The target was dihydrofolate reductase from Endopterygota.

Target sequence: MKKFSLIVAVCANGGIGIKGDLPWRLRQELKYFSRMTKKIQDSGKRNAIIMGRKTYFGVPESKRPLPERLNIILTRDPSANAYPSEVMVCTSMQEALKKLDEAPLVNEIENVWIVGGNAVYKEAMQSDRCHRIYLTEIKETFECDAFFPEITSDFQLVKNDDDVPEDIQEENGIQYQYRIYEKVPK

Starting nanobody (VHH), numbered sequentially along the chain: EVQLVESGGGLVQAGGSLRLSCAASGFSVRNAVMGWYRQAPGKQRVVVASISFFKSTYYPDSVKGRFTISRDNAKNTVYLQMNSLKPEDTAVYYCAKIIARRGSDSTHWGQGTQVTVSS

In silico complex, binder last:
Amino acid sequence: MKKFSLIVAVCANGGIGIKGDLPWRLRQELKYFSRMTKKIQDSGKRNAIIMGRKTYFGVPESKRPLPERLNIILTRDPSANAYPSEVMVCTSMQEALKKLDEAPLVNEIENVWIVGGNAVYKEAMQSDRCHRIYLTEIKETFECDAFFPEITSDFQLVKNDDDVPEDIQEENGIQYQYRIYEKVPK
Amino acid sequence: EVQLVESGGGLVQAGGSLRLSCAASGFSVRNAVMGWYRQAPGKQRVVVASISFFKSTYYPDSVKGRFTISRDNAKNTVYLQMNSLKPEDTAVYYCAKIIARRGSDSTHWGQGTQVTVSS
């Protein structure tokens, strides 16, 4: 049974977005997102990214689907939009995870990442398949209309991986820090 | 619309304790940086406690170890536990939804609650 991790940038007031866009412009943080979601040990495989429809269409048209990763879009109505043939569209997290556990994907996909939005993060955090949250803590408040779910005591801060910096980062006068939370089994 | 209503102020003798409450509406206190500020007569309003989404807290040295901010997300309420009170703590105390911004709007305030510490 394949486990997954979340990846997200969250500001001091818990915000993740405003009007379908990021409240900030952090180029190096976007490079971190890309690097971590593409990272594999087996060059014959790739990673999958799971997101809601709103998050997918929030990516600029010229940049979607996100390259080198299987884009899995969750929507209750797959026929409401047109999707490229390389995108996998599912009606639920359960459907997506079932397909990821079965041939051929079980042999093709190494890691599974949850990349938003709020409803998808909330469902993912409640799942027994949730391993970690890779959370970029942005040290400022921003005006937001989308927020990350409460980080409950099920999650404990752990030491960063060797390839994830521990020190405070800064870009455009905005400080941020990479954090890793790990879900503790019940 | 954001509303913040402070309560729990009053007169207390030096060395005593008070617990202030801030009932919030129009937003979730979890989705904000929440704070307590105080203003003595003729002085600027200054922060005495804050708490982030990540539960990180800040206290200036003048109150550190004596004041504790907390929140109850289910009741949408923020608290300030004030212990070992001194006459210098006499002020109007304000609950705040803190908005530190790059070119956007100001902090939201409550109406305040008076705390008076007698010697």

Every structure and binding effect described here was computed, not measured.

The first variant, R102H in the binder's CDR3, left predicted binding about where it was. The arginine had formed a salt bridge with target E140, hydrogen-bonded to the backbone of G173 and rested against G173 and I174. The histidine instead hydrogen-bonded to target E140, lay against F142 and made backbone hydrogen bonds with T141 and E143. One set of loop contacts seemed to have been traded for another of similar worth, and the starting design remained the incumbent, the best so far.

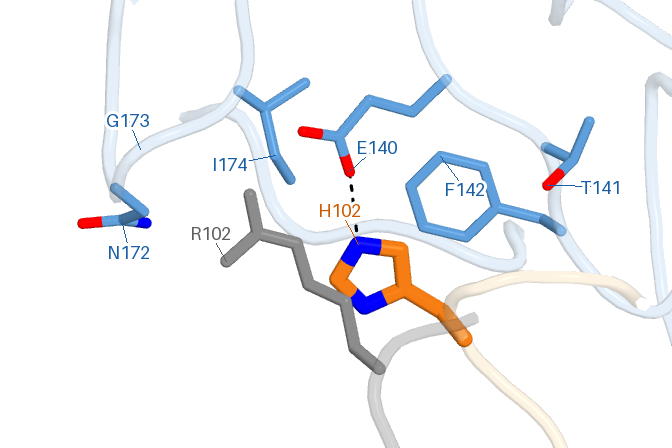
R102H beside target E140, T141, F142 and G173, with the old side chain gray, the new one orange and target residues blue. Dashes in these pictures mark polar contacts in a single prediction; the discussion ignores those that don't recur across predictions.

With F54N/R102E, in CDR2 and CDR3, computed binding went down sharply. Binder F54 had covered target V10, L135, E137 and I151, a mostly nonpolar patch, whereas the smaller, polar asparagine offered only a hydrogen bond to E137. Glutamate at 102 reversed the charge that had paired with target E140 and found no lasting partner. Uncovering the nonpolar patch was a plausible cause, although the effects of the two swaps could not be separated.

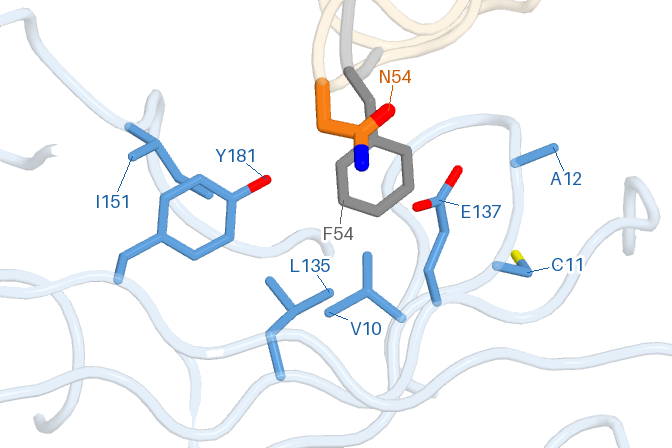
F54N among target V10, L135, E137 and I151.

V33I/F53Y, in CDR1 and CDR2, underperformed the incumbent in silico. Isoleucine at 33 kept the contacts with target A12 and T141 but lost N13. Tyrosine at 53 retained the backbone hydrogen bond with target A12 and added a bond to the backbone of P149, yet gave up the phenylalanine's contacts with F148 and I151. A hydroxyl may have fitted poorly among these hydrophobic side chains, though either swap could have contributed.

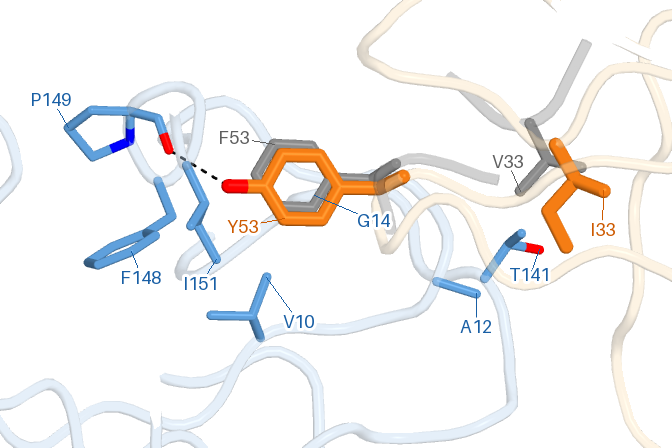
F53Y and V33I with target V10, A12, T141, F148, P149 and I151.

By the model, R30Q/A100D, in CDR1 and CDR3, was about as likely to bind as the incumbent. Binder R30 had hydrogen-bonded to the backbone of target F148 and leaned on E150; glutamine only grazed the surface, while binder N73 picked up a hydrogen bond to E150. At position 100, a backbone hydrogen bond to target T141 gave way to contact with F142. The gains may have offset the losses, and neither swap was kept.

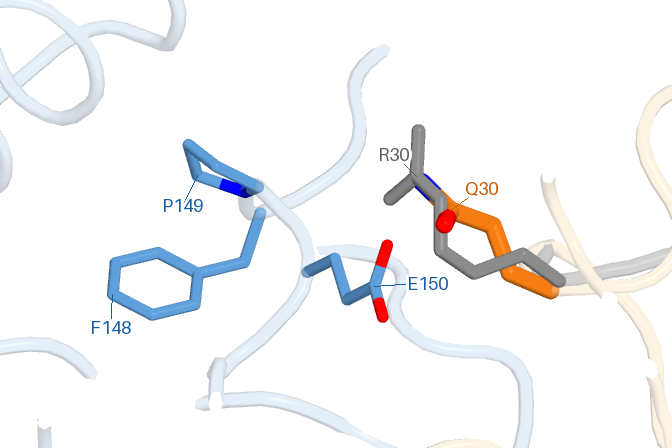
R30Q near target F148, P149 and E150.

The CDR2 swap S52F was predicted to impair binding severely. Serine and phenylalanine alike made only glancing contact with target A12, so the large ring earned little for itself. Nearby, binder F54 lost target I151 and gained C11, and binder K55 reached the backbone of I151. These shifts suggested that bulk at 52 disturbed the seating of the loop, a reminder that a residue with little contact can still matter to its neighbors.

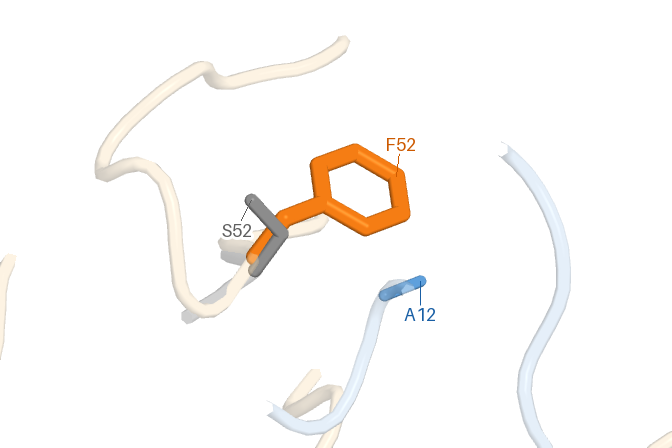
S52F next to target A12.

N31Y/A32S, both in CDR1, made no appreciable difference in silico. Tyrosine preserved the asparagine's contact with target F147, reached G14 and hydrogen-bonded to the backbone of F148. Binder R30 meanwhile lost its own bond to that backbone and formed a salt bridge with target E150. Position 32 only skimmed target N13, before and after. The loop appeared mostly to have redistributed its interactions, and the incumbent stood.

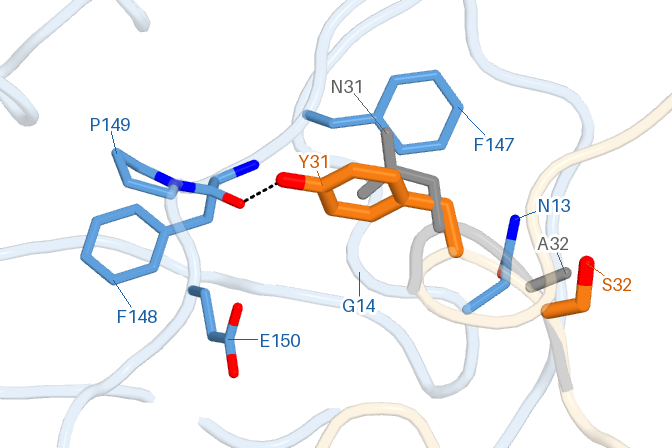
N31Y and A32S alongside target N13, G14, F147, F148 and E150.

Computed binding held steady with R102T in CDR3. The short, neutral threonine lost the salt bridge to target E140 and the contacts with G173 and I174, making no stable replacements. Binder I99 gained a backbone hydrogen bond to target T141, and binder R101 settled against E140. Either these neighbors compensated or the salt bridge had been worth little, as is common for charge pairs exposed to water. The incumbent kept its arginine.

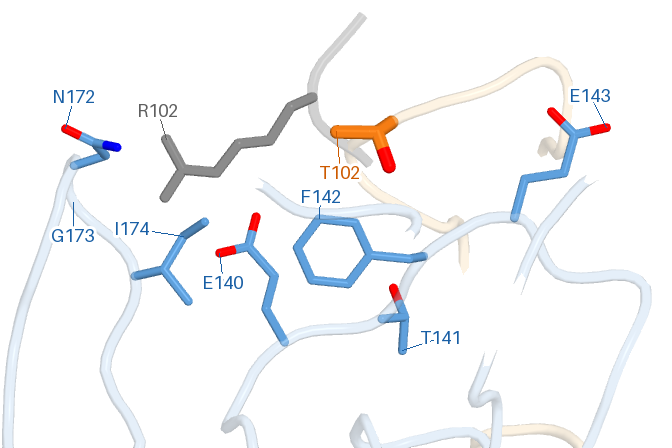
R102T with target E140, T141, G173 and I174.

The CDR2 pair S52V/F53L underperformed by a wide margin. This variant could not be placed reliably on the target, so there were no new contacts to explain the result. In general terms, valine put a branched, nonpolar group where a small polar one had been, and leucine removed the ring that had spanned target V10, N13, G14, F148 and I151. Either change might have unsettled the loop.

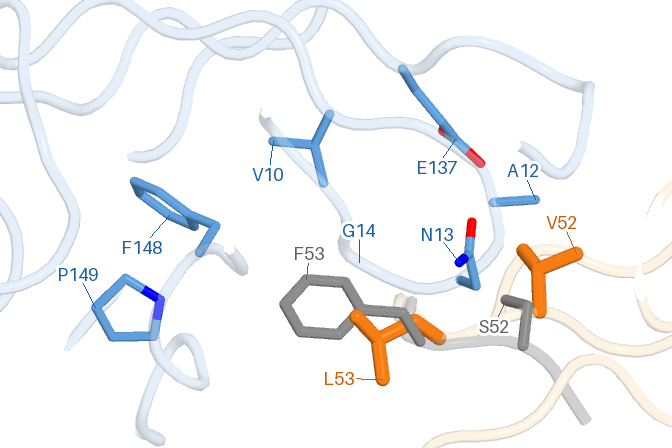
F53L and S52V with target V10, A12, N13, G14 and F148.

R30V, in CDR1, was expected neither to help nor to hurt, and was not retained. Valine could not supply the arginine's hydrogen bond to the backbone of target F148 and only brushed N13 and E150. As in the glutamine variant, binder N73 bonded to target E150, which binder F53 now touched as well. The long, charged side chain at 30 therefore looked dispensable.

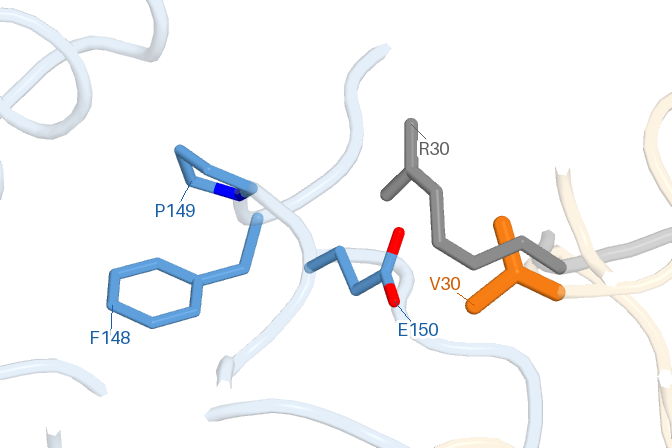
R30V beside target F148, P149 and E150.

A100K, in CDR3, outperformed the starting design in silico and became the incumbent. Alanine had hydrogen-bonded through its backbone to target T141. Lysine kept that interaction and added a backbone-to-backbone bond with the same residue, while binder R101 came to rest on target F142. No salt bridge appeared for the lysine, so the benefit may have come from a loop shape that aligned the two main chains better.

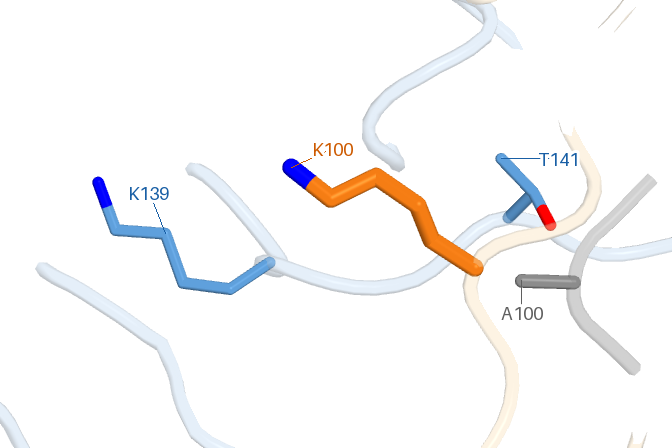
A100K near target K139 and T141.

Against this incumbent, R30K/K100S, in CDR1 and CDR3, was predicted to impair binding. Lysine at 30 lost the hold on target F148 and E150, with binder N73 again stepping in at E150. Serine at 100 still bonded to target T141 but lacked the main-chain pairing. Since position 30 had tolerated other residues, the loss of K100 was the likelier cause, though this variant did not isolate it.

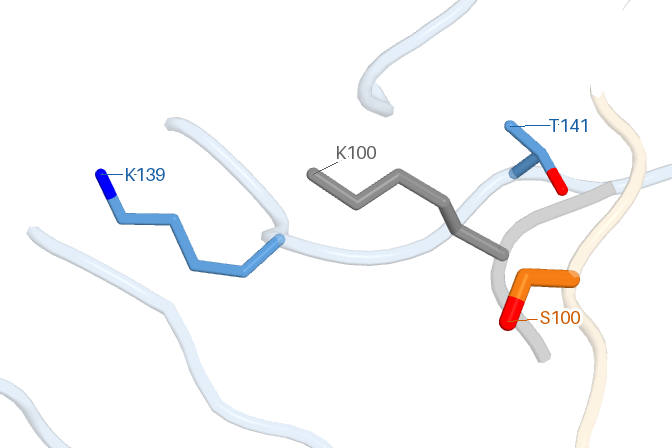
K100S with target K139 and T141.

F53N, in CDR2, made the nanobody far less likely to bind, by the model. Asparagine preserved the backbone hydrogen bond with target A12 and the contacts with N13 and G14, but lost V10, F148 and I151. Binder K100 also lost its main-chain pairing with target T141. As a single swap, this was the clearest sign that position 53 needed to reach the target's hydrophobic side chains, and that its backbone bond alone was insufficient.

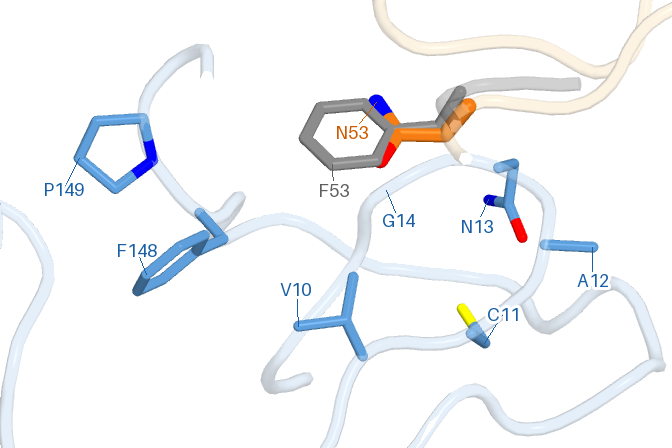
F53N among target V10, A12, N13, G14 and F148.

Computed binding went down with the CDR3 pair K100H/R102T. Histidine gave up the lysine's hydrogen bonds to target T141 and was left in faint contact with it. In this incumbent, binder R102 had only grazed target E140, N172 and G173, and threonine made no persistent contact. Given that R102T alone had been neutral in the starting design, the result pointed tentatively to position 100.

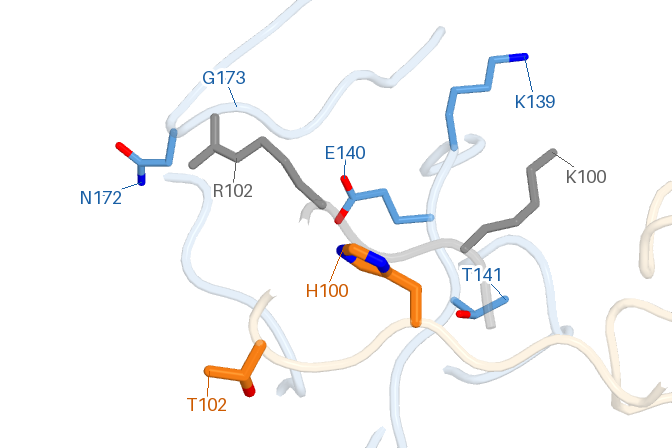
K100H and R102T near target E140, T141, N172 and G173.

S52D/T107F, in CDR2 and CDR3, was predicted to improve binding, and both swaps joined K100 in the incumbent. The contacts did not explain why. Where serine had lightly touched target A12, aspartate sat close to E137, a pairing of negative charges that would normally be unfavorable. Neither threonine nor phenylalanine at 107 engaged the target consistently. Elsewhere, binder R102 gained a backbone hydrogen bond to target E140, and binder R101 lost target F142. An indirect effect on loop shape was possible, but neither swap could be credited alone.

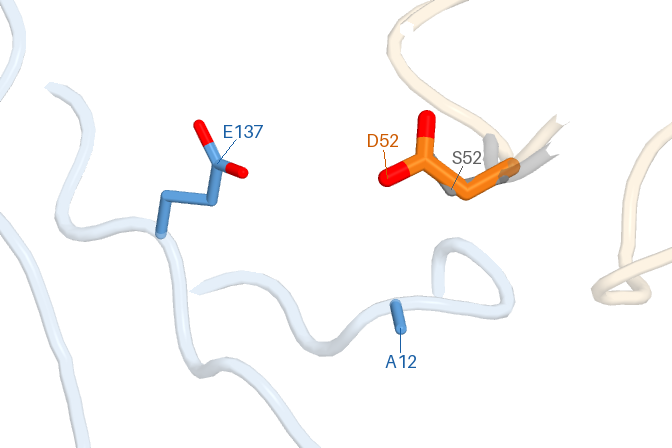
S52D beside target A12 and E137.

D52I/R101K, in CDR2 and CDR3, was expected to hurt binding greatly. Isoleucine removed the like-charge pairing with target E137 and scarcely met A12, while lysine at 101 replaced the arginine's loose contacts with a hydrogen bond to the backbone of target T141. However, binder V33, F53 and F54 lost contact with target T141, N13 and I151, respectively. The shifts at binder F54 and K55 echoed those seen with S52F, suggesting that a bulky nonpolar residue at 52 had again displaced CDR2, although R101K may have shared the blame.

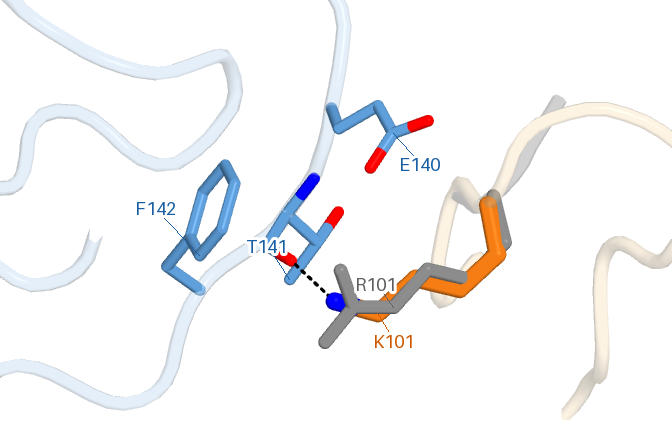
R101K alongside target E140, T141 and F142.

R30T/F53N, in CDR1 and CDR2, fell far below the incumbent in silico. Threonine lost the arginine's hydrogen bond to the backbone of target F148. Asparagine at 53 once more held on to target A12, N13 and G14 while releasing V10, F148 and I151, and binder F54 lost I151 too. The earlier result for F53N alone made that swap a plausible source of most of the drop.

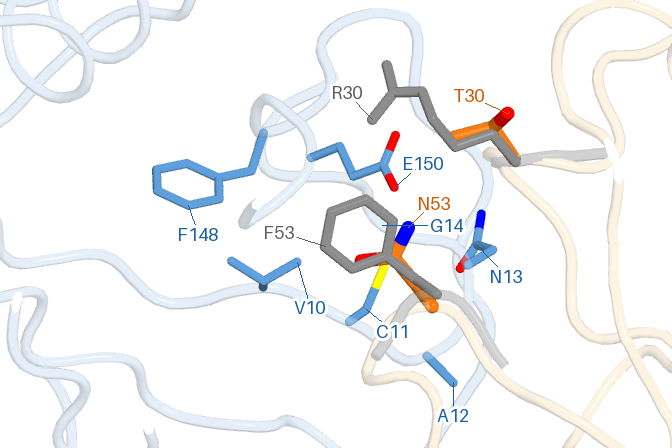
F53N and R30T with target V10, A12, N13, G14, F148 and E150.

With K55R/S56T in CDR2, predicted binding was essentially unchanged, and the incumbent stayed. Arginine maintained the lysine's salt bridge with target E150, and neither serine nor threonine at 56 had a lasting partner on the target. Both swaps conserved the chemistry of their positions, which probably accounted for the even result.

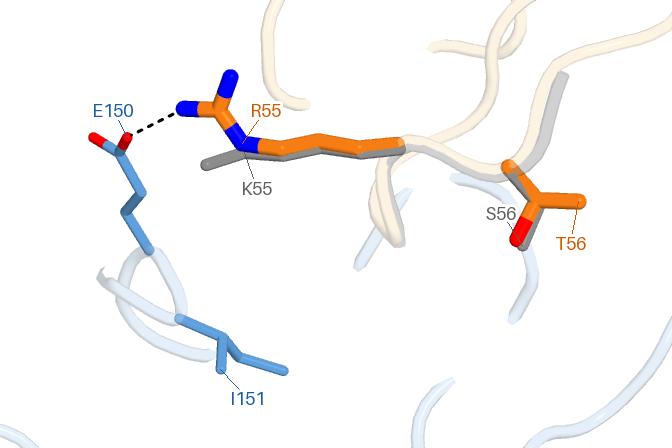
K55R and S56T near target E150 and I151.

The best design overall carried S52D/A100K/T107F. It far outperformed the starting nanobody in silico, and its interface was modelled with confidence.

Final sequence: EVQLVESGGGLVQAGGSLRLSCAASGFSVRNAVMGWYRQAPGKQRVVVASIDFFKSTYYPDSVKGRFTISRDNAKNTVYLQMNSLKPEDTAVYYCAKIIKRRGSDSFHWGQGTQVTVSS

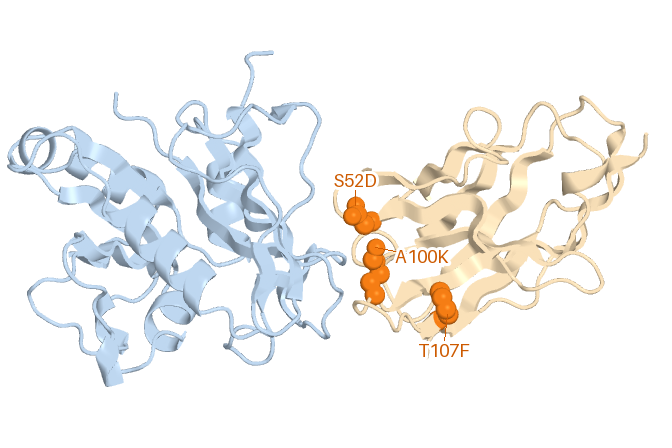
The whole final complex, with the target pale blue, the binder pale orange and the side chains that differ from the start as orange spheres.

Taken together, the predictions favored a binder anchored by two phenylalanines in CDR2. Binder F53 lay against target V10, N13, G14, F148 and I151 while pairing its backbone with A12, and binder F54 covered target V10, L135, E137 and I151. Every variant that replaced either ring lowered computed binding, although only F53N was tested alone. At neighboring position 52, the model preferred a small polar side chain, serine or aspartate, with the latter evaluated only alongside F107. In CDR3, it favored lysine at 100, whose backbone paired with target T141.

The surrounding positions were more forgiving. Binder positions 30 and 102 could each give up arginine at little predicted cost, 31 and 32 accepted tyrosine and serine together, and either lysine or arginine at 55 paired with target E150. What the predictions argued against was a branched or bulky nonpolar residue at 52, a smaller or more polar one at 53 or 54, and changes at 100 that broke the main-chain pairing with the target.